Side-chain preferences of a minibinder against the YwpF-like protein

The surface covered by the binder on the YwpF-like protein from Marinococcus consisted mainly of β-strands, together with the amino terminus and neighbouring loops. Along these strands, leucine, isoleucine and valine side chains lay among acidic and basic ones. All structures and outcomes described here were computed, and no statement about binding has been tested by experiment.

Target sequence: MKTFRLMRLSLFEKDGDVIEMHEIKMKEGLIINREEPDKSWLLDAVIPTEYEGIIHEWEKHEEEMLMEAVITHPDNAPALLRGVVKKTTRLEHSLGVLIQAYMAGKDENITELILQELITEGYEGDQLLEEFHERKNDQRSWSKAMAARLYSRQEK

Starting minibinder, 91 residues: SRNERLRAFYRVDEDLFKNLARAIRDFQRDYGLPTSFSPFADNGDPYRFDLEKFVRRYRNSPAAPYLGKLKARVDAILDDFIERREAILSN

A model of the two together, with the target as the first chain:
């Protein structure tokens, strides 16, 4: 068993063909790797009540949501997860949430993903190379692209 | 009340780490191990725990036959934490 502080959680909500990224800055959060054969992670968090609508829809549909978690230190690279809400309840000024999650996207090649998108958008030559470097250094951009790819594979 | 649930929510987290710390202290005492090496973080963060770090340190020591019992105790502590969390979240 390993435990870590959960520093930030970003939810990737699918709204039609658009991916919405909701970045939640945590004050208190705990992530636990049980080190079980199913390789599950448990996320235990207190989050702002403004996210209650997203969490309720997620719980209601019993579907996996993609998310990114930053653990231990705010400057660490995010881990891409997929998971379900196990339980949630309203606290005084916050929402208590228990999420069961699994590592996602470890088989994906982020370099190929970025290049495929740039080629589809019509970038060529030096413009392609310049834009590739900008996107590779822009974690928000490729994180959304990865989430869109993973959702597309699950749905159709 | 929602305030009572919030306090209980944090108390369950505190109890998890209190119980983990007790399990480690008991094991170190029972087998004469130093307290200078711990599965908790060196920077004093009470919420960072790594049992496998501790197991790797002692797997080739006289304490090795007893590491399975420690792991079972840690697993039971986690199961109790999950049960308590789910009870709070169920209203």
């Amino acid at each position: 068993m390993k435990t870590f502080r959960l520093m930030r959680l970003s939810l990737f909500e699918k709204d039609g063909d658009v991916i919405e990224m909701h970045e939640i800055k945590m004050k208190e959060g705990l992530i636990i790797n049980r080190e079980e054969p199913d390789k599950s992670w448990l996320l235990d968090a207190v989050i702002p009540t403004e996210y209650e609508g997203i969490i309720h829809e997620w719980e209601k549909h019993e579907e996996e949501m993609l998310m990114e978690a930053v653990i231990t230190h705010p400057d660490n690279a995010p881990a891409l997860l997929r998971g379900v809400v196990k339980k949630t309840t309203r606290l005084e000024h916050s929402l208590g949430v228990l999420i069961q999650a699994y590592m996602a996207g470890k088989d994906e090649n982020i370099t190929e993903l970025i290049l495929q998108e740039l080629i589809t958008e019509g970038y060529e030559g030096d413009q392609l190379l310049e834009e590739f470097h900008e996107r590779k250094n822009d974690q928000r951009s490729w994180s959304k692209a990865m989430a869109a790819r993973l959702y597309s594979r699950q749905e159709k | 009340s929602r305030n009572e649930r919030l306090r209980a929510f944090y108390r369950v987290d505190e109890d998890l780490f209190k119980n983990l710390a007790r399990a480690i202290r008991d094991f170190q005492r029972d087998y004469g191990l130093p307290t200078s090496f711990s599965p908790f973080a060196d920077n004093g963060d009470p919420y960072r725990f790594d049992l496998e770090k501790f197991v790797r340190r002692y797997r080739n020591s006289p304490a090795a036959p007893y590491l399975g019992k420690l792991k079972a105790r840690v697993d039971a502590i986690l199961d109790d934490f999950i049960e308590r969390r789910e009870a709070i979240l169920s209203n």

In the starting model, the binder's first helix ran from target Leu91 past Asp44 and Leu30 to Met1. A binder loop lay alongside the target's first strand, joined to it by backbone hydrogen bonds, while the third helix covered target Ile32, Leu42 and Leu98. Each trial edited the running best, initially this design, and was compared with it.

The first trial changed binder Leu6 to Trp, Asp45 to Gln and Phe81 to Asp, and the variant ranked far worse. Leu6 in the first helix had rested against target Leu91, Asp45 in the loop had formed a salt bridge with target Arg5, and Phe81 in the third helix had touched target Ile32. No reliable complex was predicted afterwards. Crowding, a lost charge pair and a carboxylate on a nonpolar surface were all plausible causes, but they could not be separated.

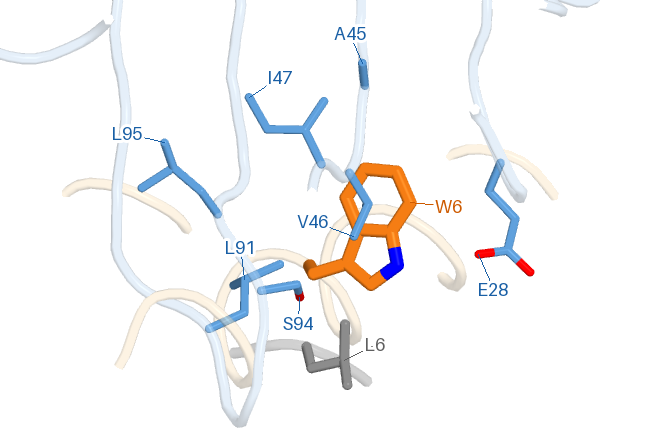
Binder Leu6 to Trp, overlaid on the earlier pose near target Val46 and Leu91, with the old side chain in gray, the new one in orange and target residues in blue. The close-ups each come from a single predicted structure, whose polar contacts are dashed; a bond that most other predictions lack is treated as absent in the text.

In the second trial, binder Phe17 to Val, predicted affinity decreased sharply. The ring had reached from the first helix to target Thr3 and Leu30, and without it the binder could not be placed with confidence. Valine, though hydrophobic, was probably too short to span that gap.

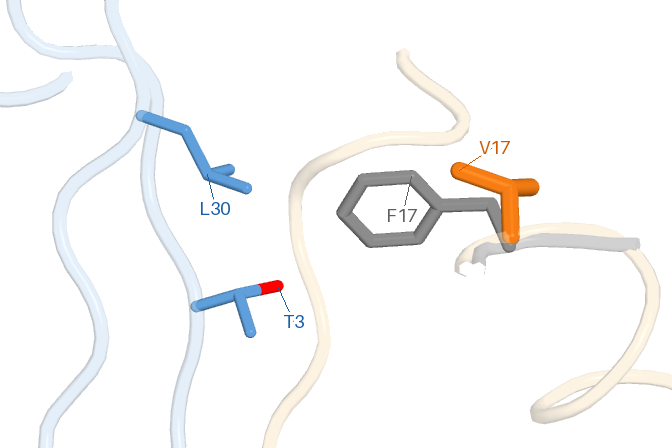
Binder Phe17 to Val beside target Thr3 and Leu30.

The third trial changed the same residue, Phe17 to Tyr, and came out behind in the prediction, although by less than valine. The binding geometry was again uncertain. Tyrosine keeps the ring but adds a hydroxyl that is costly to bury without a partner, so the two results suggested that the space by target Thr3 and Leu30 suited a large, wholly nonpolar group.

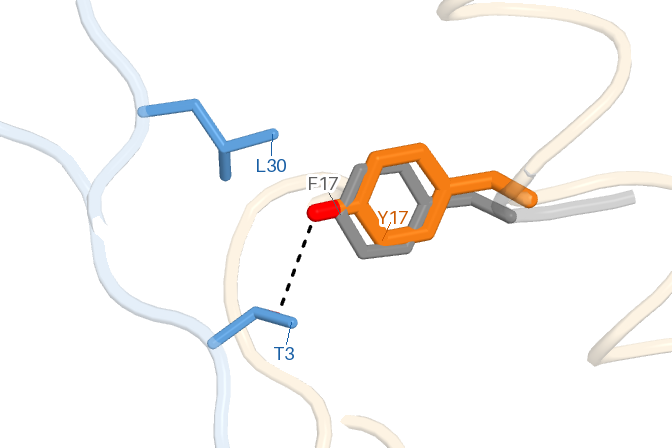
Binder Phe17 to Tyr beside target Thr3 and Leu30.

Binder Tyr10 to Glu, the fourth trial, left the ranking essentially unchanged. The tyrosine, in the first helix, had lain against target Glu28 and Val46, whereas the glutamate found no lasting partner. Elsewhere, binder Arg2 met target Glu92 and binder Phe81 parted from target Ile32. The tyrosine's contacts thus appeared dispensable, but the edit was not carried forward.

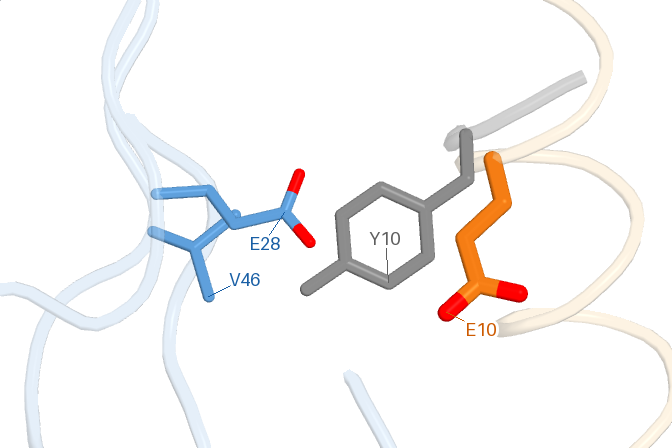
Binder Tyr10 to Glu near target Glu28 and Val46.

The fifth trial combined binder Leu20 to Phe, Asp79 to His and Ile82 to Gln, and was far inferior by the score. Leu20 in the first helix had touched target Met1, while in the third helix Asp79 had paired with target Arg34 and Ile82 had covered target Leu42. The variant had no dependable pose. The added bulk, the missing negative charge or the polar amide facing a leucine could each have contributed.

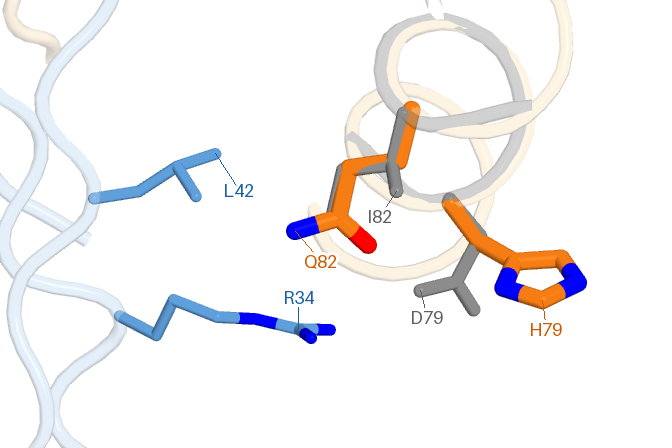
Binder Ile82 to Gln and Asp79 to His, overlaid on the earlier pose near target Leu42 and Arg34.

With binder Leu6 to Phe, Phe17 to Tyr and Phe49 to Tyr, the design in the sixth trial was expected to be a much weaker binder. Leu6 had contacted target Leu91, Phe17 target Thr3 and Leu30, and Phe49, in the loop, target Met1 and Thr3. The new contacts could not be established. Because tyrosine at position 17 had cost less on its own, one or both of the other edits probably added to the penalty.

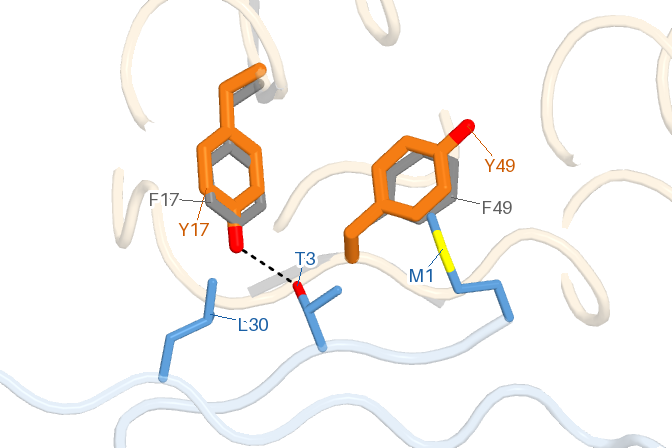
Binder Phe49 to Tyr and Phe17 to Tyr around target Met1, Thr3 and Leu30.

The seventh trial, binder Phe49 to Glu, Asp50 to Gln and Asp79 to Thr, came out far behind in the prediction. Besides its ring contacts, Phe49 had made backbone hydrogen bonds to target Thr3, and the two aspartates had met target Lys2 and Arg34, respectively. The prediction did not settle on a binding mode. Placing a charge against target Met1 while removing acids near basic residues may have unsettled this end of the interface.

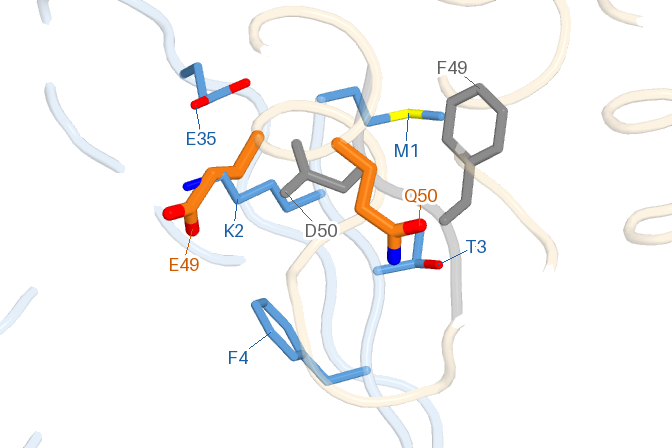
Binder Phe49 to Glu and Asp50 to Gln, overlaid on the earlier pose near target Met1, Lys2 and Thr3.

The eighth trial made the single binder edit Phe49 to Trp, which ranked worse. Tryptophan still lay on target Met1 and Thr3 and kept the main-chain pairing with Thr3, but another hydrogen bond to that residue disappeared. Binder Tyr47 gained contacts with target Phe4 and Leu30, while binder Phe9, Phe17 and Phe81 drew away from target Asp44, Thr3 and Ile32, respectively. The larger ring seemed to fit only at the expense of packing along the helices.

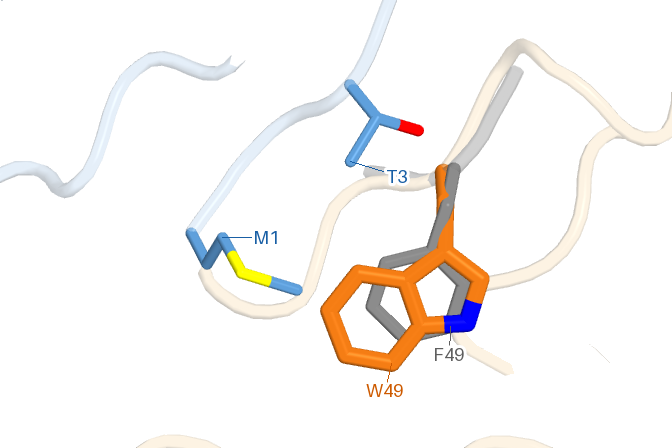
Binder Phe49 to Trp beside target Met1 and Thr3.

In the ninth trial, binder Tyr10 to Thr, Asp13 to Phe and Phe81 to Ala together decreased predicted affinity. Asp13, in the first helix, had sat close to the like charge of target Asp44, and phenylalanine instead rested on that residue and on Leu30. However, Thr10 only grazed target Glu28, and Ala81 no longer reached target Ile32. Any benefit at position 13 may have been outweighed by the loss of two aromatic rings, although no edit was isolated. The starting design remained the running best.

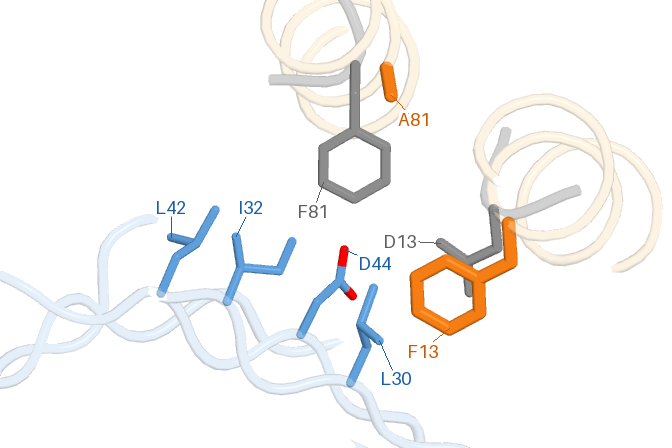
Binder Asp13 to Phe and Phe81 to Ala near target Leu30, Ile32, Leu42 and Asp44.

The tenth trial, binder Phe9 to Ile, was superior by the score and became the running best. This first-helix phenylalanine had touched target Asp44, Val46, Leu91 and Gly96, of which isoleucine retained only Leu91. Binder Arg2 and Arg5 gained contacts with target Glu92 and Thr89, and binder Glu86 formed a salt bridge with target Lys86, while binder Leu89 lost contact with target residues 87 to 89. The smaller side chain may have let the helices settle differently, but the contacts alone did not explain the gain.

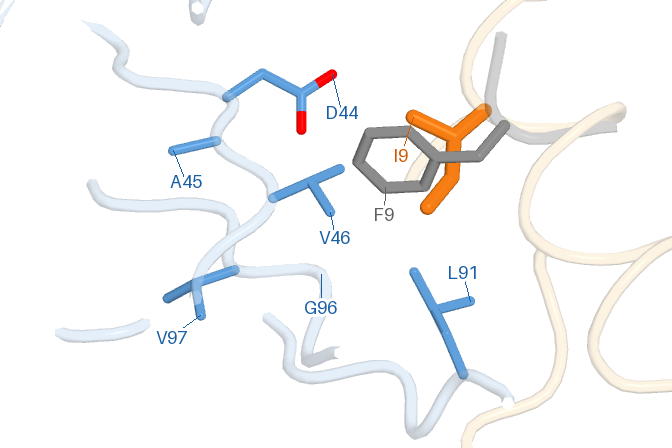
Binder Phe9 to Ile among target Asp44, Val46, Leu91 and Gly96.

The eleventh trial added binder Arg48 to Ser, Asp50 to Thr and Phe81 to Val, and predicted affinity decreased steeply. In the running best, the two loop residues had lain against target Phe4 and Lys2, and Phe81 had spanned target Leu30, Ile32 and Leu42. No trustworthy arrangement emerged for the variant. Serine and valine probably lacked the reach of the residues they replaced, and threonine offered no charge to the lysine.

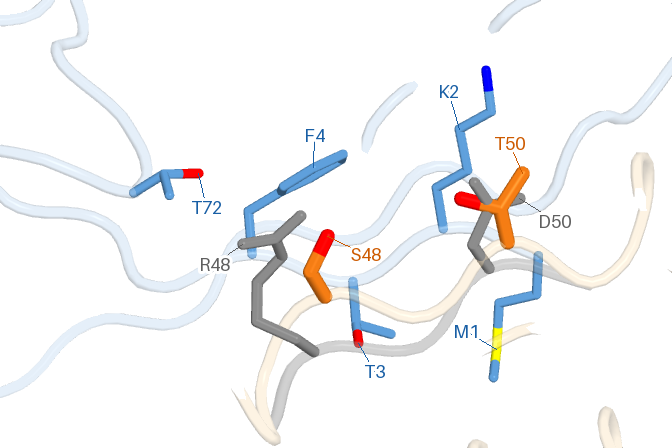
Binder Arg48 to Ser and Asp50 to Thr near target Lys2, Thr3 and Phe4.

Binder Glu86 to Met, made alone in the twelfth trial, ranked far worse. This third-helix glutamate had formed the salt bridge with target Lys86 and a hydrogen bond involving the backbone with target Lys87. Methionine exchanged these for packing against target Lys87 and Leu98, and binder Asp75 now approached target Glu36. Losing an attractive charge pair while acquiring a repulsive one offered a possible explanation in this sequence context.

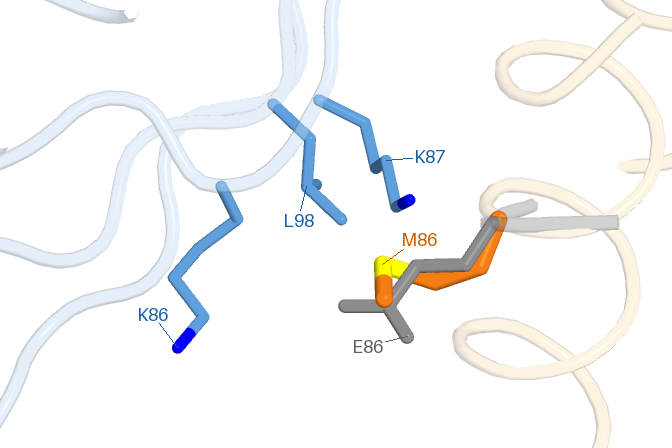
Binder Glu86 to Met beside target Lys86, Lys87 and Leu98.

The thirteenth trial combined binder Asp13 to Arg, Asp75 to Lys and Glu86 to Met, and came out ahead in the prediction, so all three edits joined Ile9 in the running best. Where Asp13 had faced a like charge, arginine formed a salt bridge with target Asp44, donated a hydrogen bond to its backbone and lay across target Leu30. Position 75 in the third helix had lacked a steady partner, and lysine only brushed target Glu36. Met86 rested on target Lys86, Lys87 and Leu98. Since methionine alone had been costly, the two charge reversals together more than compensated for it. The contacts pointed to Arg13 as the larger contributor, but no variant separated it from Lys75.

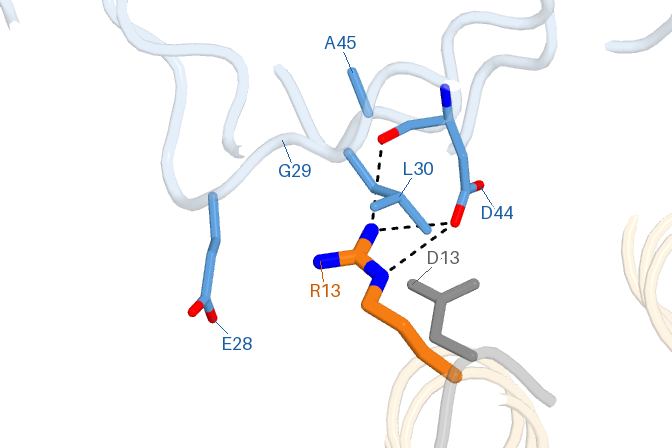
Binder Asp13 to Arg near target Leu30 and Asp44.

In the fourteenth trial, binder Leu78 to Met scored about level with the running best and was not retained. Leucine had reached from the third helix to target Met1, Ile32 and Arg34. Methionine kept the first two, and binder Ile82 took up the contact with Arg34, while binder Arg48, Phe49 and Phe81 each lost some contact. The site apparently tolerated either nonpolar side chain of this size.

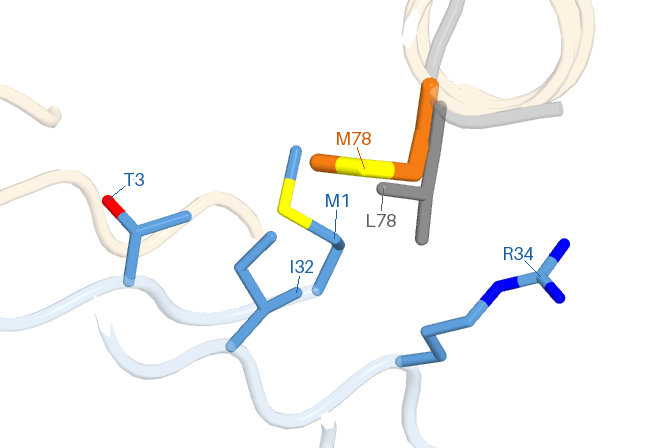
Binder Leu78 to Met among target Met1, Ile32 and Arg34.

The fifteenth trial changed binder Arg48 to Phe, Phe49 to Thr and Asp50 to Trp, giving a design expected to be a far weaker binder. Arg48 had touched target Phe4 and hydrogen bonded to the backbone of Thr3, Phe49 had covered target Met1 and Thr3, and Asp50 had formed a salt bridge with target Lys2. The variant's placement was unresolved. Aromatic groups on either side apparently could not replace the central ring and its charged neighbours.

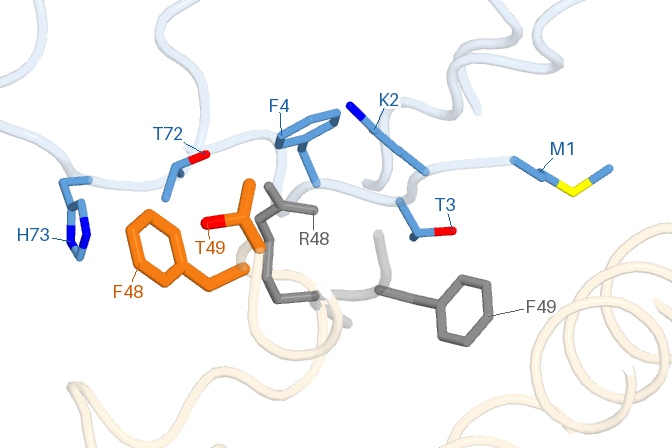
Binder Arg48 to Phe and Phe49 to Thr near target Met1, Thr3 and Phe4.

The overall best was therefore the design from the thirteenth trial, carrying Phe9 to Ile, Asp13 to Arg, Asp75 to Lys and Glu86 to Met. It ranked far better than the start, and its interface was predicted with confidence.

Final sequence: SRNERLRAIYRVREDLFKNLARAIRDFQRDYGLPTSFSPFADNGDPYRFDLEKFVRRYRNSPAAPYLGKLKARVKAILDDFIERRMAILSN

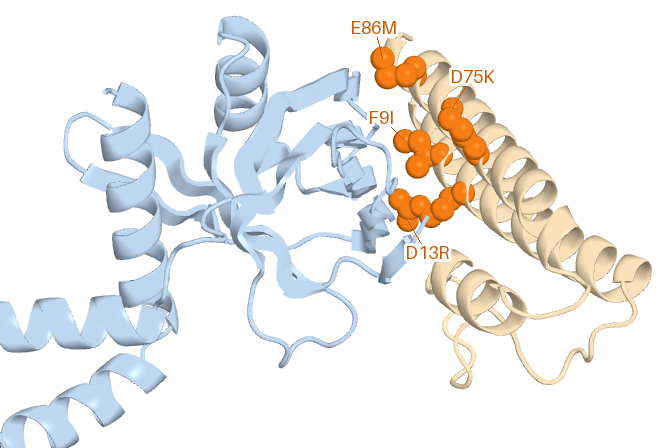
The whole final complex, with the target in pale blue, the binder in pale orange and the side chains that differ from the start as orange spheres.

Taken together, the predictions favored a binder that covered the target's nonpolar side chains and complemented the charges among them. In the first helix, this meant isoleucine over phenylalanine at position 9, against target Leu91, and phenylalanine at 17, against target Thr3 and Leu30. Arginine at 13, facing target Asp44, was favored jointly with lysine at 75, and methionine at 86 was supported only in their company. In the loop, the best model kept Phe49 on target Met1 and Thr3, backbone pairing with the first strand, and acids at 45 and 50 opposite target Arg5 and Lys2. In the third helix, it kept nonpolar residues at 78, 81 and 82 over target Ile32 and Leu42, and Asp79 opposite target Arg34, although the three acids and positions 81 and 82 were only ever varied in combination. Position 10 tolerated glutamate, and position 78 methionine. The predictions disfavored shrinking or hydroxylating the ring at 17, enlarging the ring at 49, replacing Glu86 with methionine alone, and rewriting several of the loop's contact residues at once.